A threonine in the middle of a three-residue loop marks one end of this binding site on the DUF4142 domain-containing protein from Flavobacterium. The helices flanking the loop present a run of leucines, with lysine and arginine side chains toward the far end. The binder was a helical minibinder of 89 residues. All structures and changes in binding described here were computed, and none was checked by experiment.

Target sequence: MASCSNQENKYTNFFYKMESAPEEPIIDFSTIDCLNESNQKAIELSSKSLRLTTDLKTLELLLKIKRDHKKINSDFKRLTNDNLIIIPKPIYNIDVSNDTIHHQKPEFVILKKLQTEIKNQITSFDIIEKKTKNNDFKLFAIQSKRILNDNNEALKTLLSS

Starting binder sequence: SSPADFAIEELDDLYGFAARIRADPDADKRASAKVLFRILGSIFERGPAAVGEAYRSGAPLPVVVRLDRELYDRYGRVKALVEELEAAN

Folding the sequences together gives this model.
Amino acid sequence: MASCSNQENKYTNFFYKMESAPEEPIIDFSTIDCLNESNQKAIELSSKSLRLTTDLKTLELLLKIKRDHKKINSDFKRLTNDNLIIIPKPIYNIDVSNDTIHHQKPEFVILKKLQTEIKNQITSFDIIEKKTKNNDFKLFAIQSKRILNDNNEALKTLLSS
Amino acid sequence: SSPADFAIEELDDLYGFAARIRADPDADKRASAKVLFRILGSIFERGPAAVGEAYRSGAPLPVVVRLDRELYDRYGRVKALVEELEAAN
Repeated sequence: MASCSNQENKYTNFFYKMESAPEEPIIDFSTIDCLNESNQKAIELSSKSLRLTTDLKTLELLLKIKRDHKKINSDFKRLTNDNLIIIPKPIYNIDVSNDTIHHQKPEFVILKKLQTEIKNQITSFDIIEKKTKNNDFKLFAIQSKRILNDNNEALKTLLSS
Repeated sequence: SSPADFAIEELDDLYGFAARIRADPDADKRASAKVLFRILGSIFERGPAAVGEAYRSGAPLPVVVRLDRELYDRYGRVKALVEELEAAN
């Protein structure tokens, strides 16, 4: 399953192909773009589900997932600023639509989409962990993957019940 | 966003959840709503005291003003809901 929009990849690849050969970026722009998109989508999906749920277990998990994602986003913004990485404004609109299949509850669809975004984030952090030469970003990626894997496992359990 | 923003947002999520289940057909959910509203009311009632302490400790004025306004607004809404639920029996 593709983790990021293919439309954004065309423009992102153009800029990275023009990058100077003498110095490698700490993180590829395409990975930054995918991570920012997936993180924002996960926060928005969590908020949407929080507004719908009447189940206490779901409430507790979504509060944790939303808190975890906001911390990951905050830490990422701090690390990129500290390392003078300029993150351009996205050239795409983040669109989180709720497509409901007639026999599926809207909350189930939202939670499945949330799980997909979390898996996309894990993939992006795995790329960062394996490619970066910056120890701060490597540690951040490892820690974020652990948190997101916990989120994913809890969601899997919730969706199975 | 500030730490106060995160805490208030989470309390809003709890408030919305309690409001959705306050008239649920499931009696356990209705009882949970009452408990949640009383917990929220107790938390928001501490708002005036927390604003006073932040002011005396030298917190930046915009933070003090924001805490005061949002906590009073939230306290008022939760208090009204508890009164409605108790009156409705």

In the starting model, the binder's first helix lay along the site. Its F6 rested against target K70, and its acidic E9, E10 and D13 formed salt bridges with target K66, R67 and K70. Binder L14 touched target L63, while binder F17 covered the target's T53–D55 loop, L56 and L59. Binder R20 hydrogen-bonded to the target backbone, and binder I21 and K29 met the loop threonine, T54.

## Variant 1: F6N, G41A, P62E

Versus the starting design, the variant with F6N, G41A and P62E was predicted to be a much weaker binder. It could not be placed reliably on the target. F6N exchanged the ring against target K70 for a small amide, while G41 in the binder's second helix and P62 in its third had made no lasting target contact. The loss could not be assigned to any one replacement.

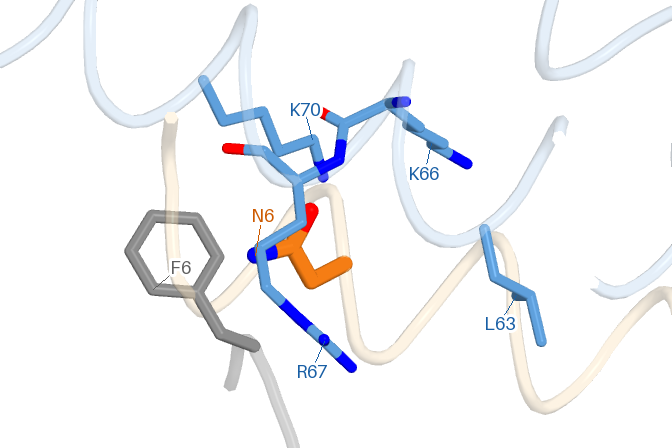
F6N overlaid on the earlier pose near target L63, K66, R67 and K70, with the old side chain gray, the new one orange and target residues blue. Throughout, dashed lines are the polar contacts of just the one model drawn; the text goes by what most predictions agree on, which may be fewer bonds.

## Variant 2: E9L, R20K, K29Y

Consider E9L, R20K and K29Y, which together greatly worsened predicted binding. No dependable complex emerged. Leucine could not keep E9's salt bridges to target K66 and K70, lysine offered fewer hydrogen-bond donors than R20, and tyrosine displaced the amine that had bonded to target T54. Any of these might have mattered.

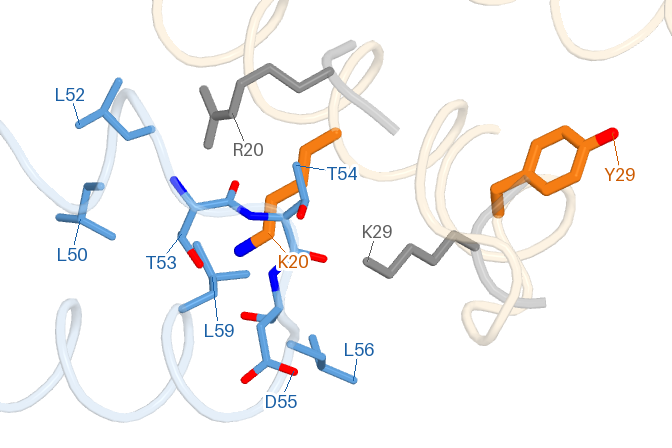
R20K and K29Y overlaid on the earlier pose, around target L50, L52, T53–D55, L56 and L59.

## Variant 3: F6N

With F6N alone, computed affinity fell far below that of the starting design. The binding position again became uncertain. A phenyl ring can shelter the hydrocarbon stem of a lysine such as target K70, and asparagine both covers less and favors helices less. The starting design may have had little margin for such a change.

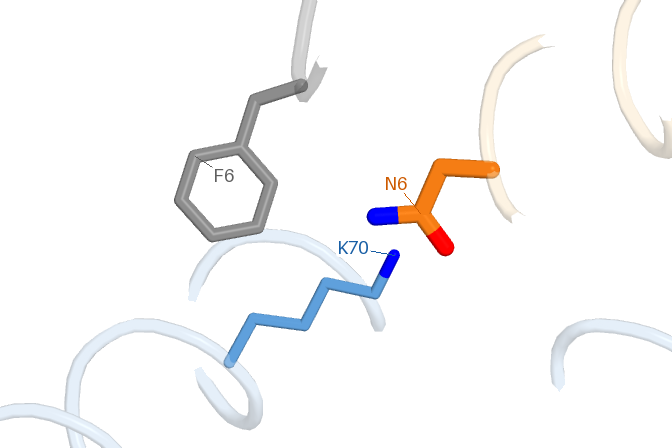
F6N overlaid on the earlier pose beside target K70.

## Variant 4: F17S, I21A, Y55R

The variant with F17S, I21A and Y55R had about the same predicted affinity as the starting design. S17 kept only target L59 from the ring's broad footprint, binder A21 and K29 lost target T54, and binder position 55 stayed out of contact. Meanwhile, the binder's second helix engaged, with V35 and L36 against target L56 and R38 in a salt bridge with target E60. These gains may have offset the losses at the loop.

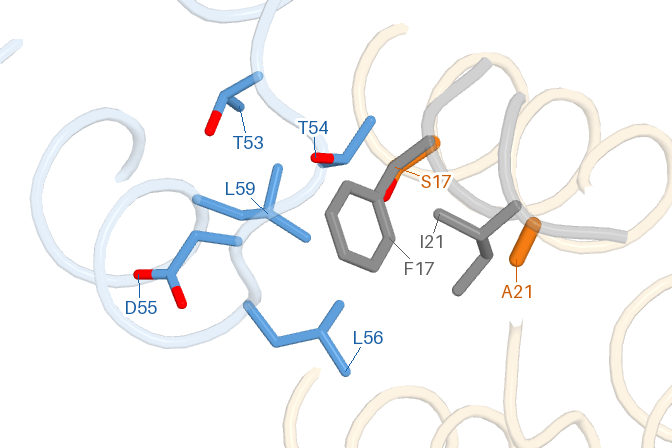
F17S and I21A beside target T53, T54, D55, L56 and L59.

## Variant 5: E9D, F17M, R20S

E9D, F17M and R20S, when placed in the starting design, shifted predicted binding sharply for the worse. The model settled on no trustworthy arrangement. Aspartate shortened the reach toward target K66 and K70, methionine replaced a flat ring with a flexible chain, and serine was probably too short for R20's bonds to the target backbone. Both ends of the interface had been altered at once.

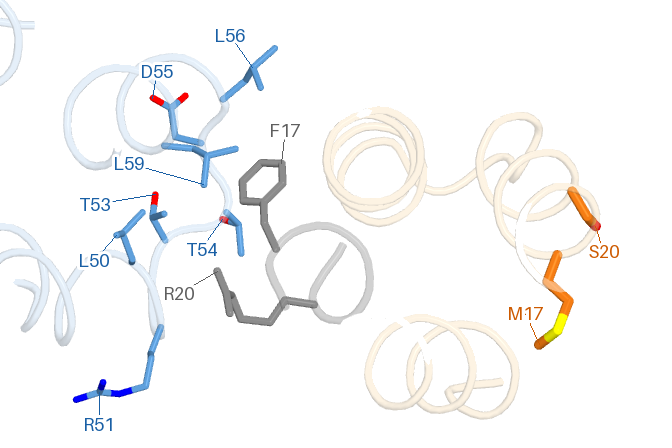
F17M and R20S overlaid on the earlier pose, near target L50, R51, T53–D55, L56 and L59.

## Variant 6: P62E

Versus the starting design, the P62E variant was predicted to be a much stronger binder, and it became the best design so far. Neither side chain at position 62 held a target contact. Elsewhere, binder E10 gained contact with target L63, binder L14 with target L59, and binder R20 with target T54, while binder K29 lost its bonds to T54.

Proline lacks the backbone NH used in helical hydrogen bonding, so glutamate may have steadied the third helix and, indirectly, the binding face. The same replacement had not been enough in variant 1, alongside F6N and G41A.

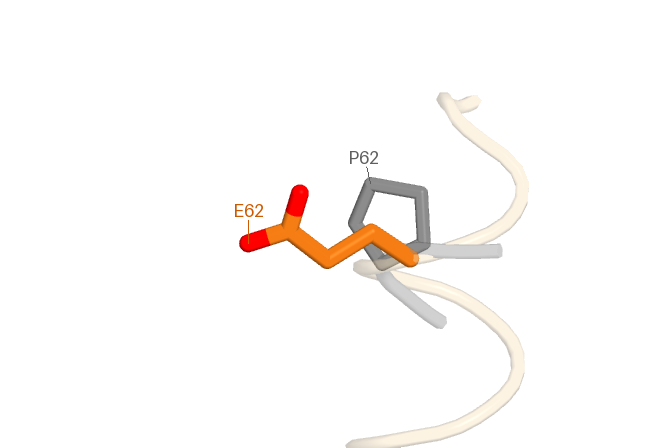
P62E, with no target residue near enough to be drawn.

## Variant 7: F6N, E10D, D13E

Consider F6N, E10D and D13E, which left predicted binding far worse than in the P62E design. No reliable bound structure was obtained. Besides removing the ring at target K70, the variant shortened the acid paired with target R67 and lengthened the one lying against target L50 and K66. Charge was conserved but geometry was not, although F6N could also have accounted for the loss.

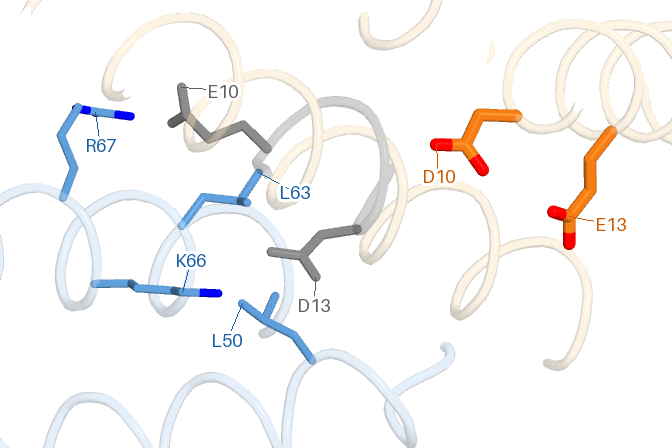
D13E and E10D overlaid on the earlier pose, facing target L50, L63, K66 and R67.

## Variant 8: E9R, F17M, V35F

With E9R, F17M and V35F, computed affinity dropped far below that of the best design so far. The binder's placement was unresolved. E9R put a positive charge opposite target K66 and K70, making repulsion a plausible cause. However, F17M also removed the ring at the loop, and V35F added bulk where valine had already touched target L56.

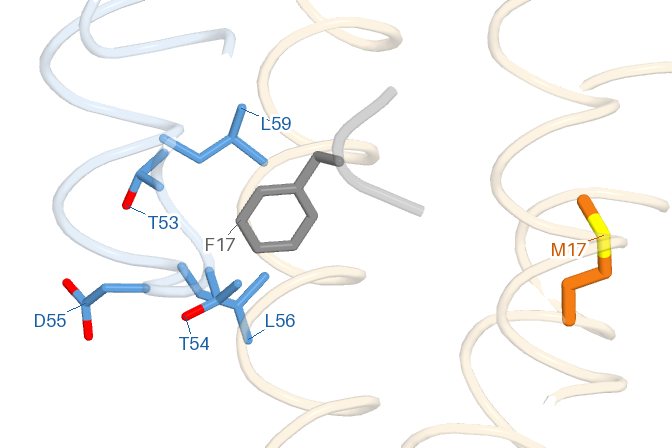
F17M overlaid on the earlier pose at target T53–D55, L56 and L59.

## Variant 9: F6N, G41A, P48K

The variant with F6N, G41A and P48K had a higher predicted affinity than the P62E design and became the best design so far. N6 still lay against target K70, while A41 and K48 in the second helix had no lasting target contact. Binder D13 gained contact with target L63, and binder I39 lost target L59.

These small shifts hardly explained the gain. More tellingly, this sequence differed from variant 1 only by P48K, so that replacement mattered in this background. Exchanging another helical proline, perhaps helped by alanine in place of a flexible glycine, may have firmed the fold enough to tolerate N6. Nothing showed that N6 was itself beneficial.

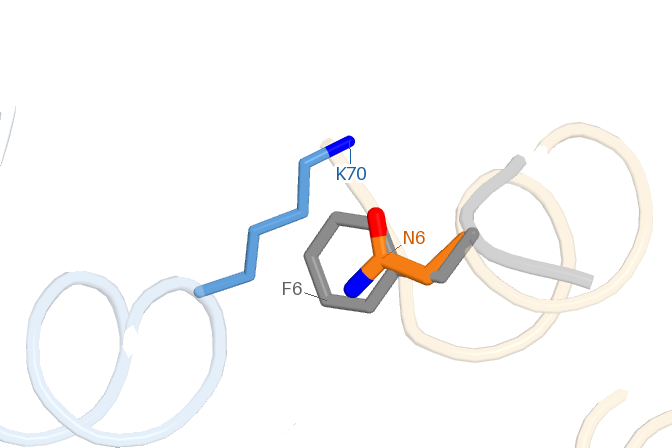
F6N next to target K70.

## Variant 10: R20K

R20K, when placed in the best design so far, left predicted binding about where it was, and was not kept. Lysine preserved the hydrogen bonds to the backbone of target L50, R51 and T53, though it no longer nestled against R51 and L52. Binder L14 and I21 also lost contacts. Backbone carbonyls at the end of a helix welcome positive hydrogen-bond donors, which may explain why either long, basic side chain served.

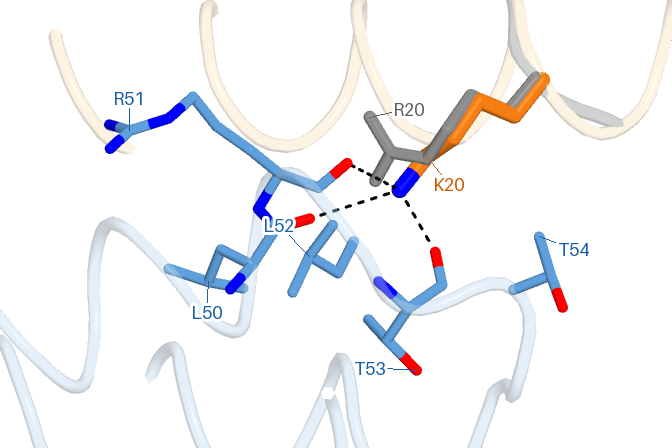
R20K beside target L50, R51, L52, T53 and T54.

## Variant 11: L14R

Versus the best design so far, the L14R variant was predicted to be a much weaker binder. It yielded no credible docking position. Binder L14 had rested against target L59, within the leucine-rich middle of the site. Arginine probably fared badly because burying its large, charged group there would cost hydration without supplying a partner.

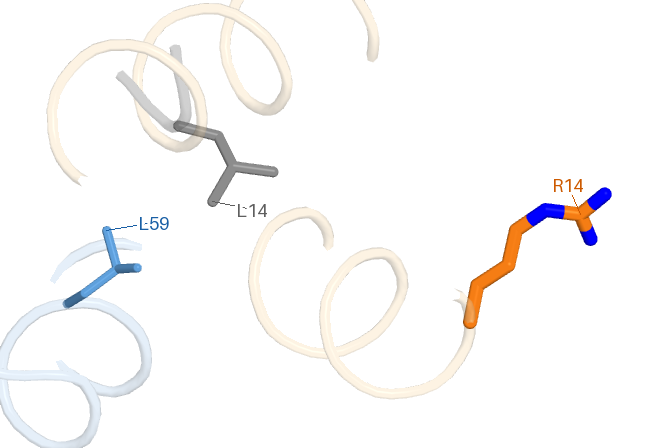
L14R overlaid on the earlier pose beside target L59.

## Variant 12: E9N, F17S, R20Q

Consider E9N, F17S and R20Q, which together greatly worsened predicted binding. N9 lost the salt bridges and only grazed target K70, S17 retained only target L59, and Q20 bonded only to the backbone of target R51. Binder I21 moved from target T54 to L56, and binder L14 lost target L59. Unlike variant 4, this one also gave up charged anchors, which may explain the different result with S17.

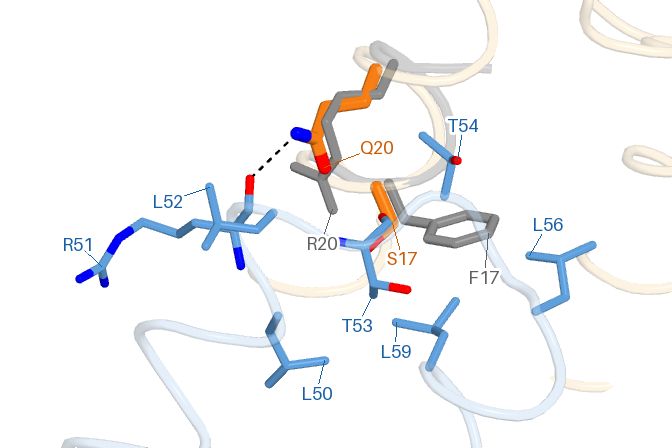
R20Q and F17S near target L50–T54, L56 and L59.

## Variant 13: F17M, V35N, I39V

With F17M, V35N and I39V, computed affinity was lower than that of the best design so far. M17 kept most of the ring's contacts but lost target T53. N35 remained against target L56, and V39 touched both target L56 and E60. Binder N6 and I21 lost their partners. Thinner cover of the loop, or a polar amide against a leucine, could have caused the decline.

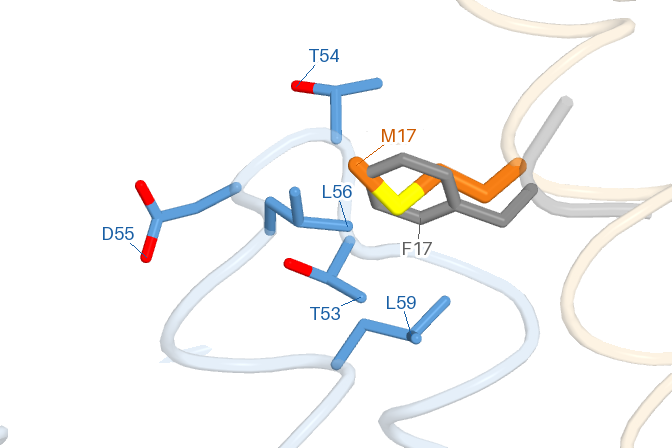
F17M against target T53, T54, D55, L56 and L59.

## Variant 14: E10D, F17S, R38A

The variant with E10D, F17S and R38A had a far lower predicted affinity than the best design so far. D10 still touched target L63 but lost the salt bridge to R67, S17 withdrew from the loop, and A38 could not pair with target E60. Binder N6 and L14 also lost contacts, and I21 shifted to target L56. The bridge from R38 had appeared when F17S was tolerated in variant 4, so losing both may have been especially costly.

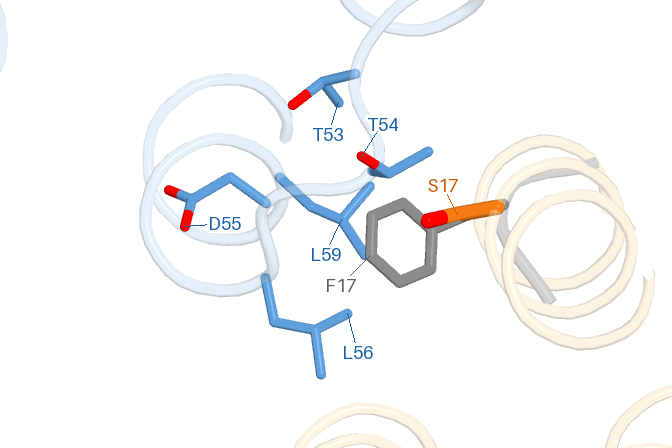
F17S facing target T53–D55, L56 and L59.

## Variant 15: I21M

I21M, when placed in the best design so far, left predicted binding essentially unchanged, and isoleucine was retained. I21 had leaned on target T54, whereas methionine only brushed it. This contact at the rim of the interface seemed to contribute little.

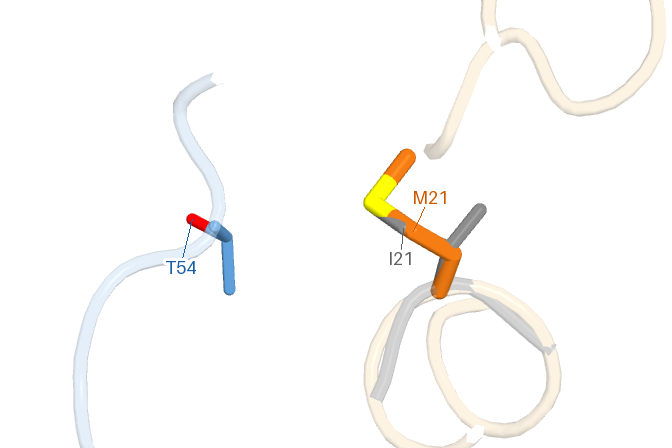
I21M beside target T54.

## Variant 16: I39V

Versus the best design so far, the I39V variant was predicted to be an equally good binder, and was not adopted. Valine, one carbon smaller, kept the contact with target E60. This suggested that the decline in variant 13 owed more to F17M, V35N or the combination.

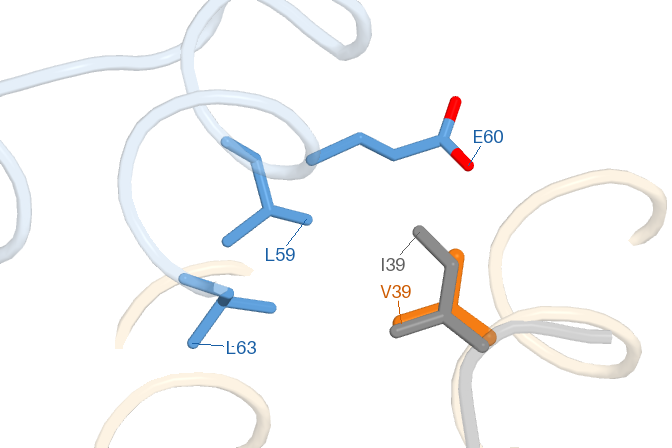
I39V near target L59, E60 and L63.

## Variant 17: E10L

Consider E10L, which left predicted binding roughly alone and was not carried forward. Leucine gave up the salt bridge to target R67 but lay against target L63, K66 and R67. Binder E9 gained packing with target K66, while binder D13, R20 and I21 each lost some contact. Nonpolar contact with the long stems of the basic residues may have substituted for the charge pair.

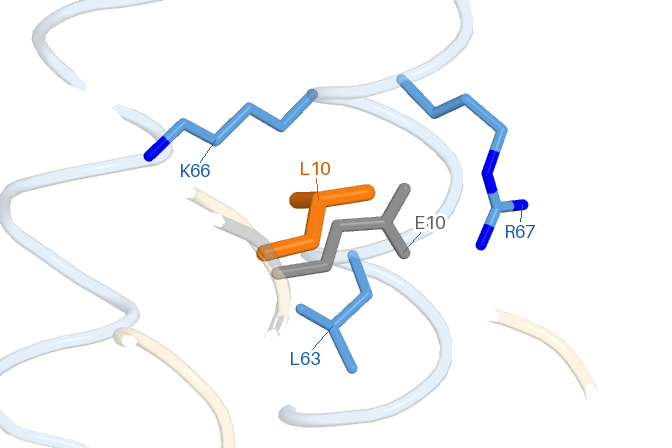
E10L among target L63, K66 and R67.

## Variant 18: E10D

With E10D, computed affinity was neither appreciably raised nor lowered relative to the best design so far, and glutamate stayed. The shorter acid kept target L63 but lost the bridge to R67. Binder N6 gained a hydrogen bond to target K70, and binder D13 lost target L63. As with E10L, the bridge appeared dispensable, so E10D by itself was unlikely to explain variant 14.

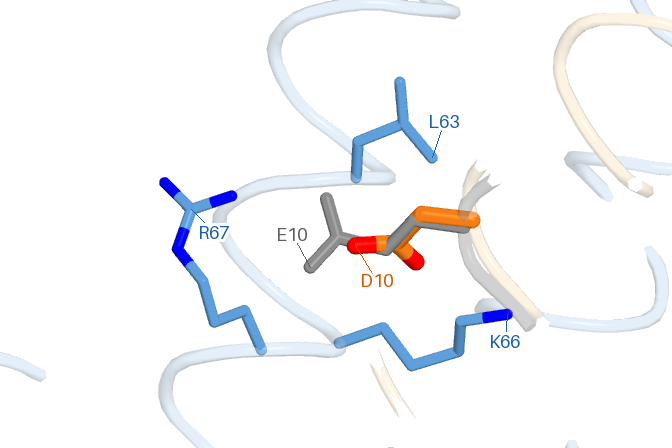
E10D facing target L63, K66 and R67.

## The final design and the target's preferences

The best design overall was variant 9, carrying F6N, G41A, P48K and P62E. It was predicted to bind far better than the starting design, with a confidently modelled interface.

Final binder sequence: SSPADNAIEELDDLYGFAARIRADPDADKRASAKVLFRILASIFERGKAAVGEAYRSGAPLEVVVRLDRELYDRYGRVKALVEELEAAN

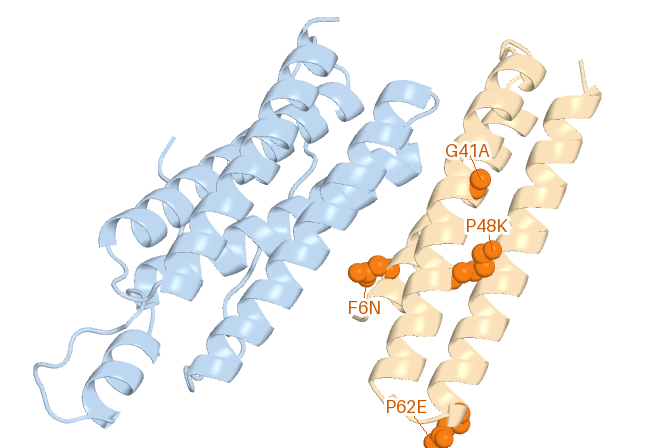
The final complex, with the target pale blue, the binder pale orange and side chains that differ from the start as orange spheres.

The predictions favored a first helix matched to three regions of the target. Toward target K66 and K70, they favored acids at binder positions 9 and 13, although these were only ever changed in combination. Across the leucine patch and loop, they favored a nonpolar L14 and the broad ring of F17, whose removal was tolerated only when other contacts formed. At the backbone of target L50, R51 and T53, they favored a long, positive donor at position 20, either arginine or lysine.

The second helix added nonpolar V35 and L36 against target L56, and R38 paired with target E60. Its R46 sat near the like-charged target R67, a possible liability that went untested. Binder positions 10, 21 and 39 accepted the single replacements tried, whereas tolerance of N6 depended on the background.

The predictions argued against arginine at position 14 and against weakening several anchors together. Both gains came with the replacement of a helical proline that did not touch the target, suggesting that they also favored well-formed helices supporting the binding face.